# Reshaping a nanobody against the exodeoxyribonuclease 7 small subunit

The target is the small subunit of exodeoxyribonuclease 7 from Rhodobacter: MDDSDISGMTFEQAMAALEQVVNQLERGEVALDQSVRLSERGAKLKERCAMLLKEAEERVEKILLGEGGVPAGTVAVEGL

The starting binder is a 112-residue nanobody: EVQLVESGGGLVQAGGSLRLSCVASGIKLGNNPMAWYRQPPGNERDWVATIYLDEINYADSVKGRFTVSRDNAKNTLYLQMNSLEPEDTATYYCWDYVFGIWGQGTLVTVSS

The predicted pose of the binder on its target:
């Protein structure tokens, strides 16, 4: 089963599809075998959303630079 | 068993109109993001239109001539095709982004 269309989705597209996966599963109108397929697709959509969000967070983190870094100053002044 | 079935294709003269239907069985489409694609003879499948929530987007080549709609009571997605041109000749497919399924397609032939 190849869900290759997912890799091309924007965040908004993937979120919209994921929301409908949840709605379809919650309504209980999907047969068991289709529920398994839909759950597997939902997991891939969730992964796509998480990846795009992580990429956005990493871009913000790079802009903020110095996070987790210690100044390399050897001239730290002792005392006051 | 989940299926999408396209229908309404046929032979039409240039300048004519056709309305394609995509009927779902085994699922309810609801507000699922959906699309229409077409495959001209000997070519790859081309995007035609997407309906996403209340937003509909069209390929430039069909904008103003094609209209997408859906009827949830009939579990059906429609493509109204007006001012048809020979270049519109293709097998038309519907696609469901939620279930990741295609229909089998319906052939549209536009004669000059």
């Amino acid at each position: 089963m190849d869900d290759s269309d997912i890799s091309g989705m924007t965040f908004e597209q993937a979120m919209a599809a994921l929301e409908q996966v949840v709605n379809q599963l919650e309504r209980g109108e999907v047969a068991l075998d289709q529920s398994v397929r839909l759950s597997e697709r939902g997991a891939k959509l969730k992964e796509r959303c998480a990846m795009l969000l992580k990429e956005a967070e990493e871009r913000v983190e790079k802009i903020l630079l110095g996070e987790g870094g210690v100044p390399a100053g050897t001239v730290a002044v002792e005392g006051l | 068993e989940v299926q999408l079935v396209e229908s309404g294709g046929g032979l039409v003269q240039a300048g004519g109109s056709l309305r394609l239907s995509c009927v779902a069985s085994g699922i309810k489409l609801g507000n699922n993001p959906m699309a229409w694609y077409r495959q001209p003879p000997g070519n790859e499948r081309d995007w035609v239109a997407t309906i996403y929530l209340d937003e509909i987007n069209y390929a430039d080549s069909v904008k103003g001539r094609f209209t997408v709609s859906r009827d949830n009571a009939k579990n059906t997605l429609y493509l109204q095709m007006n001012s048809l041109e020979p270049e519109d000749t293709a097998t038309y497919y519907c696609w469901d982004y939620v279930f990741g399924i295609w229909g089998q397609g319906t052939l549209v032939t536009v004669s000059s």

Numbering runs sequentially along each chain, without an antibody scheme. Structures and outcomes are all computed, so every verdict on binding is a prediction from a modeled interface.

The nanobody sits against a largely helical surface. Its CDR3 runs from Trp95, beside target Asp5, through Tyr97 and Val98, whose backbones hydrogen-bond to target Arg41, to Phe99. In CDR1, Lys28 and Asn32 bond to target Gln24, while CDR2's Tyr52 rests against target Gln13. Mutations are always in the binder, and the partners named for them belong to the target.

## Round 1: Trp95Tyr + Tyr97Glu + Phe99Trp

In CDR3, Trp95 lies against target Asp5, Tyr97 against Met9, and Phe99 against Gln24 and Leu38. Adding these mutations should make binding tighter, and they enter the working design.

Tyr95 hydrogen-bonds to Asp5, and Glu97 keeps its predecessor's contacts. Trp99 bonds to Gln24 and spreads across Val30, Gln34 and Leu38. These additions plausibly outweigh lost backbone bonds to target Gln24 and Arg37.

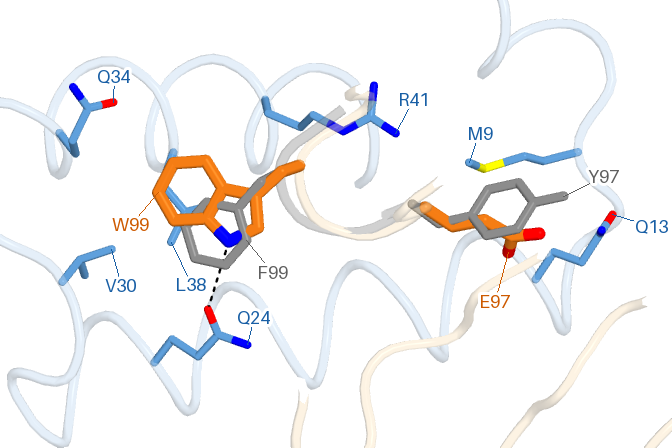
Phe99Trp and Tyr97Glu near target Met9, Gln24 and Leu38, with old side chains gray, new ones orange and target residues blue. These views use one predicted model apiece and draw its polar contacts as dashes; a bond that most other predictions lack is treated as absent in the text.

## Round 2: Pro33Gln + Glu97Phe

CDR1's Pro33 touches target Ala16, and Glu97 touches Met9. The pair pushes predicted binding sharply upward, and both are kept.

Gln33 bonds to Gln13's backbone and, through its own backbone, to Gln20, which proline cannot do as a donor. Phe97 covers Met9 and Gln13, probably suiting methionine better than a carboxylate does. Binder Asn31 and Tyr52 also engage Gln20.

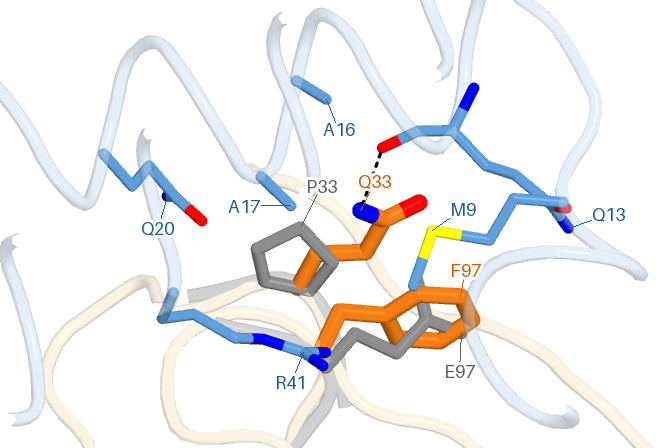
Glu97Phe and Pro33Gln with target Met9, Gln13 and Gln20.

## Round 3: Tyr95Arg + Val98Thr

Tyr95 bonds to target Asp5 and Arg41; Val98 nestles against Gln20 and Val21. The predicted outcome against the working design is a large loss, so neither stays.

Arg95 forms a salt bridge with Asp5 and Thr98 keeps valine's contacts, but CDR1's bonds to Gln20 disappear. A positive charge near Arg41, or a hydroxyl against Val21, may be the cost.

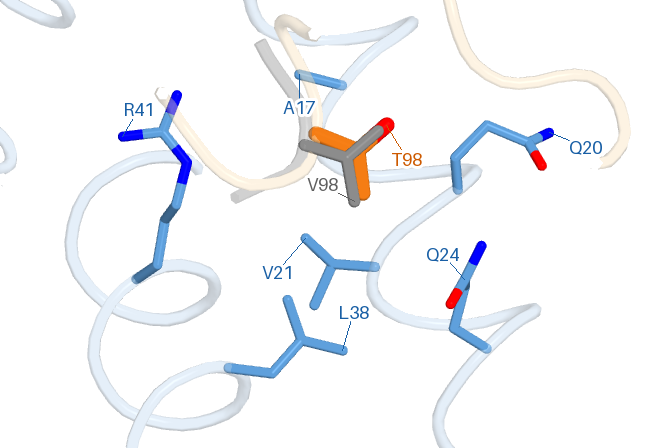
Val98Thr beside target Gln20, Val21 and Arg41.

## Round 4: Phe97Leu + Gly100Thr

Phe97 covers target Met9 and Gln13, while CDR3's Gly100 only grazes Asp5 and Arg41. With both changes present, the modeled hold loosens greatly, and they are dropped.

No reliable pose emerges. Losing the ring could matter, as could crowding the space glycine leaves.

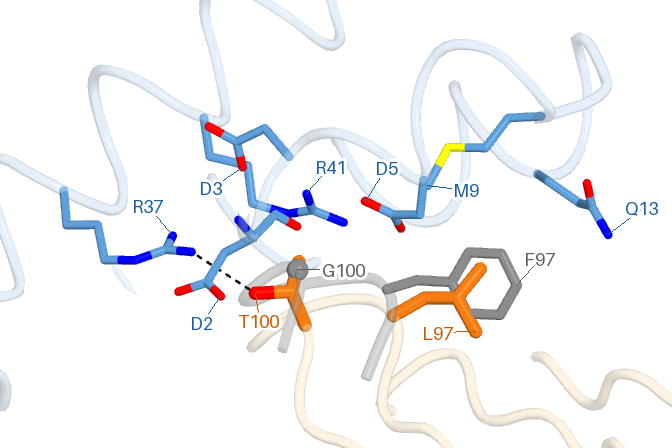
Phe97Leu and Gly100Thr near target Asp5, Met9 and Arg41.

## Round 5: Asn31Leu + Phe97Pro + Trp99Leu

Asn31 bonds to target Gln20, Phe97 meets Met9 and Gln13, and Trp99 spans Val30, Gln34, Arg37 and Leu38. With these replacements, predicted binding is far weaker than for the working design, which stands.

The model cannot place this binder confidently. Removing two aromatics and a hydrogen-bonding amide probably strips away too much.

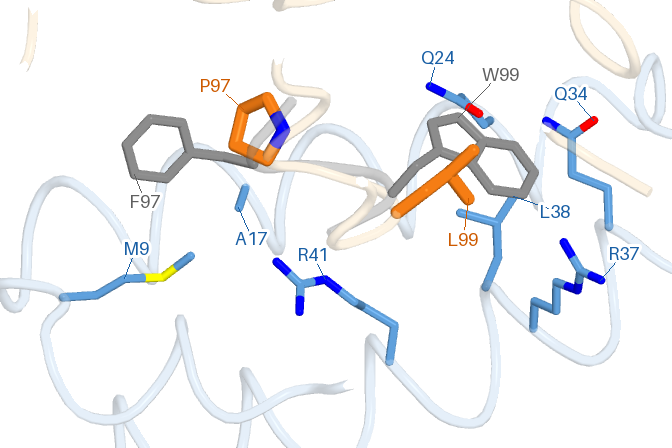
Trp99Leu and Phe97Pro with target Met9, Gln34 and Leu38.

## Round 6: Asn32Val + Tyr52Leu + Gly100Ser

Asn32 bonds to target Gln24, Tyr52 bonds to Glu19 and contacts Ala16 and Gln20, and Gly100 skims the surface. This set should make binding much weaker and is discarded.

The pose is uncertain. Valine and leucine lack hydrogen-bonding side chains, though serine at 100 could equally be responsible.

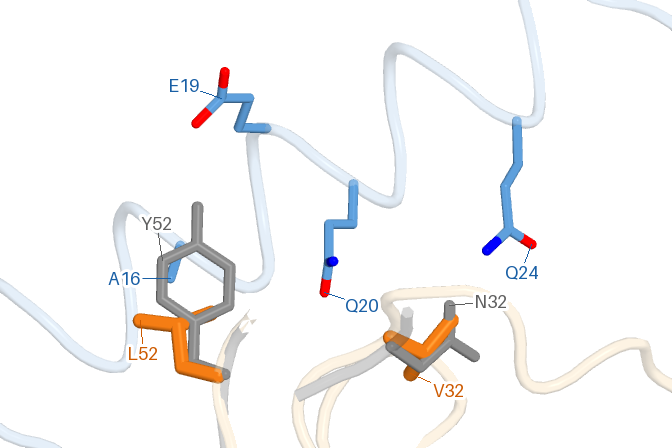
Tyr52Leu and Asn32Val, overlaid on the earlier design's pose, near target Glu19, Gln20 and Gln24.

## Round 7: Tyr52Asn + Tyr95His + Asp96Glu

Tyr52 sits by target Ala16, Glu19 and Gln20, Tyr95 bonds to Asp5 and Arg41, and Asp96 brushes Arg41. Together the mutations push predicted binding upward and join the working design.

Asn52 bonds to Gln20, His95 retains the Asp5 bond, and Glu96 has no steady partner. Elsewhere, binder Thr50 bonds to Gln13 and Ile101 reaches Met1, while Asn31 keeps only its backbone bond to Gln20. Smaller polar residues may seat the loops better, but no single mutation can take credit.

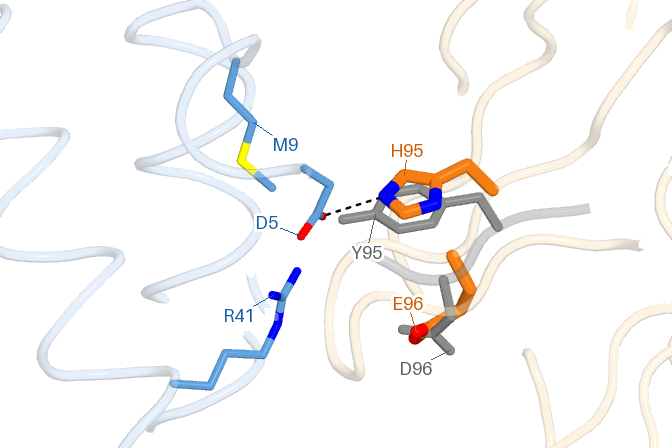
Tyr95His and Asp96Glu beside target Asp5, Met9 and Arg41.

## Round 8: Gln33His + Gly100Gln

Gln33 bonds to target Gln13 and Gln20; Gly100 lies lightly against the N-terminal residues and Arg41. The computed outcome is a heavy loss, and the working design stays.

No convincing complex forms in the model. Histidine may not reproduce glutamine's reach, or position 100 may lack room.

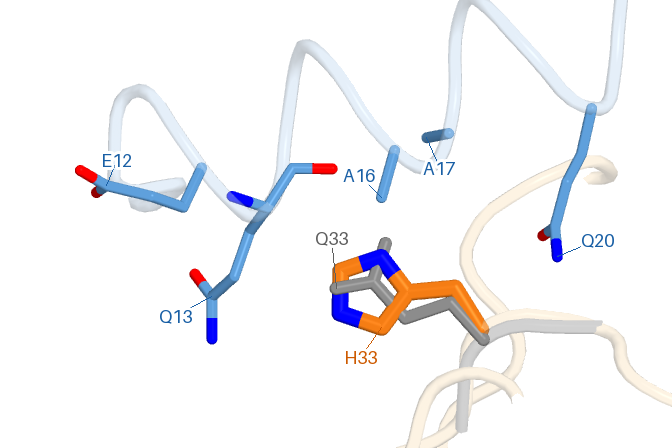
Gln33His, overlaid on the earlier design's pose, near target Gln13, Ala16 and Gln20.

## Round 9: Leu53Phe + Trp99Leu + Ile101Thr

CDR2's Leu53 grazes target Gln20, Trp99 covers Val30, Gln34 and Leu38, and Ile101 meets Met1. With these mutations, the hold is expected to loosen, so they are left behind.

Leu99 reaches only Leu38, Thr101 scarcely meets Met1, and Phe53 finds no steady partner. CDR1 also trades hydrogen bonds for packing. Reduced nonpolar coverage is a likely contributor.

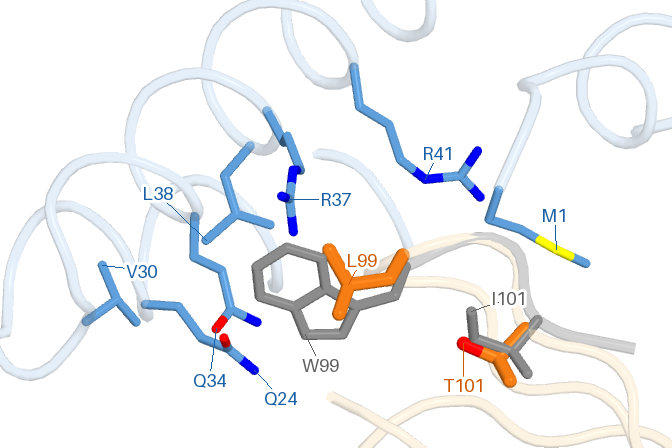
Trp99Leu and Ile101Thr with target Met1, Val30 and Leu38.

## Round 10: Thr50Val + Ile56Leu + Val98Ile

Thr50 bonds to target Gln13, its CDR2 neighbor Ile56 has no steady contact, and Val98 meets Gln20 and Val21. With these in place, predicted binding is about the same, and the working design is retained.

Ile98 reproduces valine's contacts, and Leu56 stays unengaged. The bonds from binder positions 50 and 32 vanish, suggesting they are modest or compensated.

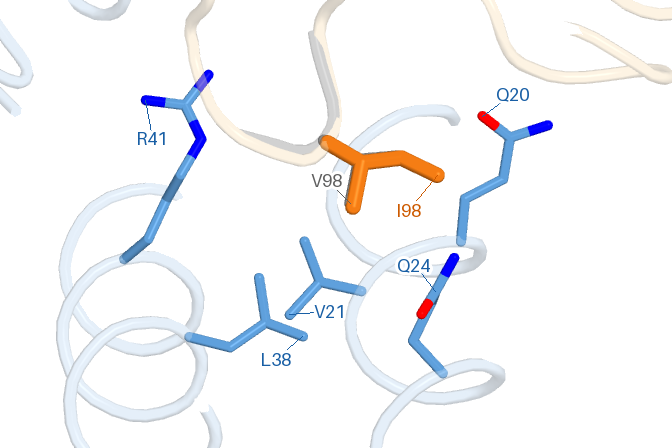
Val98Ile against target Gln20, Val21 and Leu38.

## Round 11: His95Trp + Phe97Tyr + Trp99Phe

His95 bonds to target Asp5, Phe97 covers Met9 and Gln13, and Trp99 reaches Val30, Gln34 and Leu38. Restoring the starting aromatics should make binding much weaker, and they are rejected.

Trp95 still bonds to Asp5, but Phe99 misses Val30. Tyr97 and binder Gln33 stop packing against Gln13, and Thr50 loses its bond there. Evidently aromatic character alone is not enough; ring shape seems to matter.

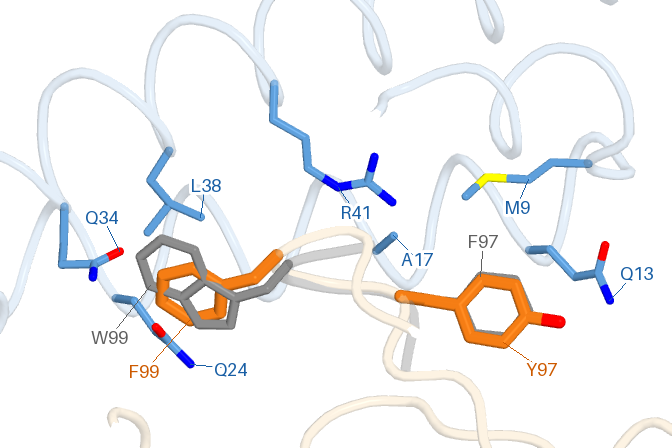
Trp99Phe and Phe97Tyr with target Met9, Gln13 and Leu38.

## Round 12: Asn31Asp + Leu53Gln

Asn31 bonds to target Gln20 through its backbone, and Leu53 just brushes that residue. These changes move predicted binding essentially nowhere and are not adopted.

Both contacts persist, and binder Trp99 additionally touches Met1. Neither replaced side chain makes a firm contact, which probably explains the tolerance.

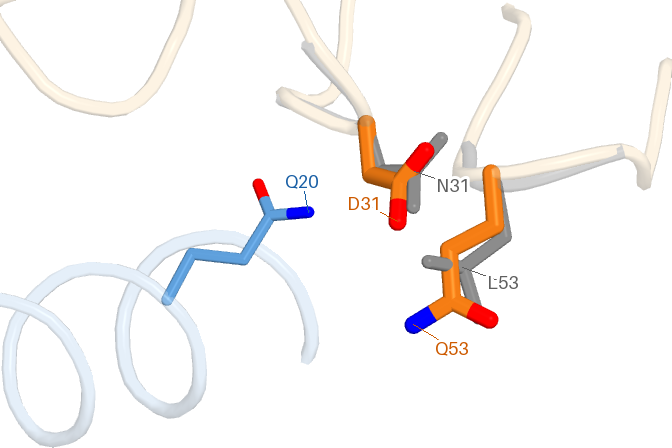
Asn31Asp and Leu53Gln beside target Gln20.

## Round 13: Leu53Asn + Trp99Asp + Gly100Glu

Leu53 and Gly100 make glancing contacts, whereas Trp99 lies across target Val30, Gln34 and Leu38. The predicted result is a large loss, leaving the working design unchanged.

There is no dependable pose. Aspartate is a poor match for valine and leucine, and Glu100 may be repelled by target Asp2 and Asp5.

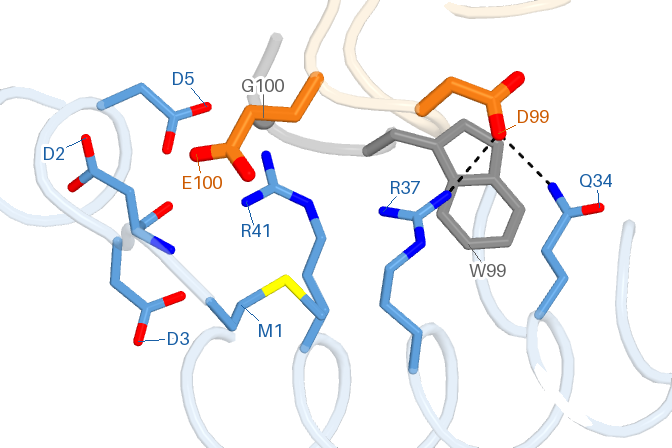
Trp99Asp and Gly100Glu near target Asp2, Asp5 and Gln34.

## Round 14: Asn31Asp + Phe97Trp + Val98Gln

Asn31 and Val98 contact target Gln20, Val98 also meets Val21, and Phe97 covers Met9 and Gln13. With this trio, the computed hold loosens drastically, and it is set aside.

The binder's placement is unresolved. Since Asp31 was tolerated in round 12, suspicion falls on the bulkier ring at 97 or the polar residue at 98.

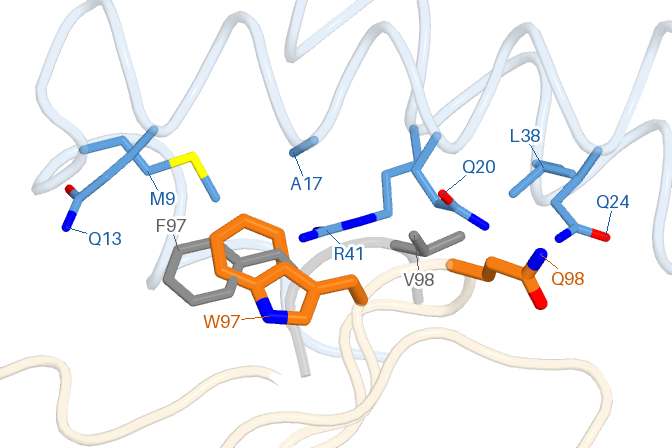
Val98Gln and Phe97Trp with target Met9, Gln13 and Gln20.

## Round 15: Asn31Ser + Gly100Arg + Ile101Val

Asn31's backbone bonds to target Gln20, Gly100 skirts Asp2 and Asp5, and Ile101 touches Met1. With these substitutions, modeled binding is far weaker than for the working design, so none is kept.

The pose is again unreliable. Arginine might seem suited to the nearby aspartates, but its bulk or proximity to Arg41 may outweigh that.

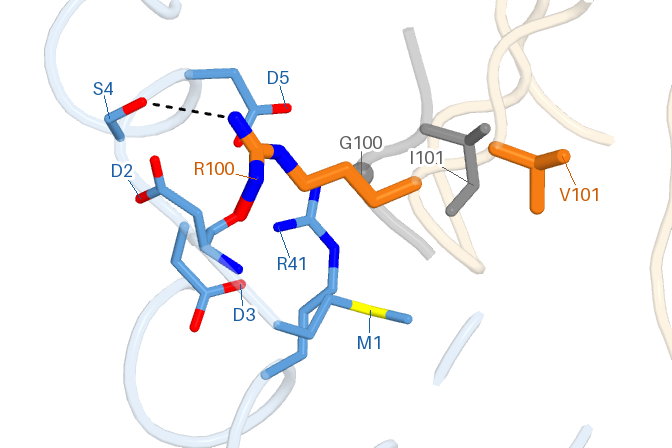
Gly100Arg and Ile101Val near target Met1, Asp5 and Arg41.

## Round 16: Asn52Phe + His95Thr + Trp99Phe

Asn52 bonds to target Gln20, His95 bonds to Asp5, and Trp99 covers Val30, Gln34 and Leu38. These mutations should weaken binding and are not carried forward.

Phe52 swaps the bond for packing against Ala16 and Gln20, Thr95 loses Asp5, and Phe99 misses Val30. New bonds from binder Gly26 and Asn31 apparently do not compensate.

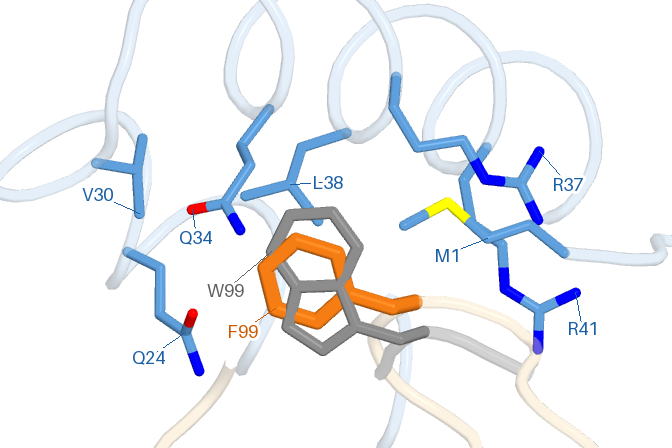
Trp99Phe with target Val30, Gln34 and Leu38.

## Round 17: Asn32His + Gly100Leu

Asn32 bonds to target Gln24, and Gly100 passes close to Asp5 and Arg41. The pair drives predicted binding steeply downward and is dropped.

No trustworthy pose results. Every variant replacing Gly100 shares this fate, suggesting tight space or a backbone shape that needs glycine, although it is never mutated alone.

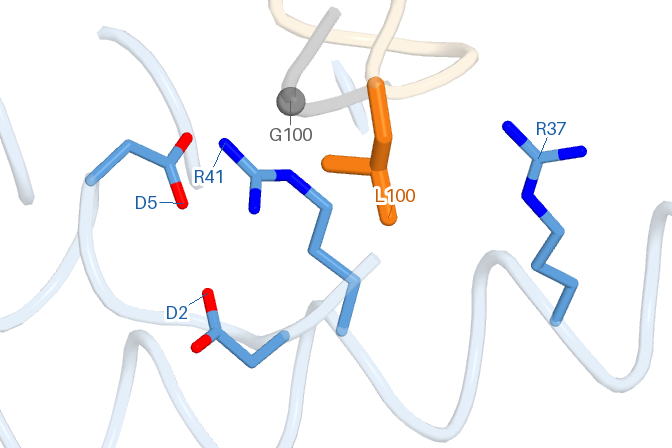
Gly100Leu near target Asp2, Asp5, Arg37 and Arg41.

## What this target wants

The best design comes from round 7, carrying Pro33Gln + Tyr52Asn + Trp95His + Asp96Glu + Tyr97Phe + Phe99Trp. It has a confidently modeled interface and is predicted to bind far better than the start.

Its sequence is: EVQLVESGGGLVQAGGSLRLSCVASGIKLGNNQMAWYRQPPGNERDWVATINLDEINYADSVKGRFTVSRDNAKNTLYLQMNSLEPEDTATYYCHEFVWGIWGQGTLVTVSS

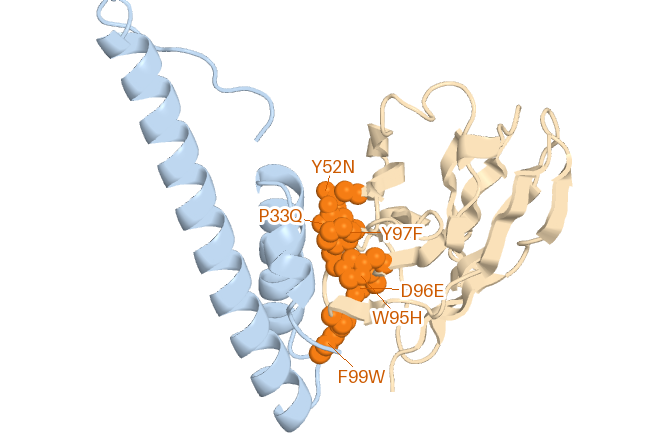
The final complex, with the target pale blue, the binder pale orange and side chains differing from the start as orange spheres.

The predictions favor a closely fitted CDR3: histidine at 95 bonding to target Asp5, phenylalanine at 97 over Met9 and Gln13, valine or isoleucine at 98 against Val21, and tryptophan at 99 across Val30, Gln34 and Leu38. The backbones of 97 and 98 hold target Arg41, and Ile101 covers Met1.

Along the target's Gln13, Gln20 and Gln24, they favor hydrogen-bonding partners, notably binder Gln33 and Asn52, supported by Asn31 and Asn32. Binder positions 31, 50, 53 and 56 appear to allow some variation.

They disfavor replacing Gly100, shrinking Trp99, altering the ring at 97, or making 98 polar. Because the mutations arrive in groups, each of these preferences remains an inference.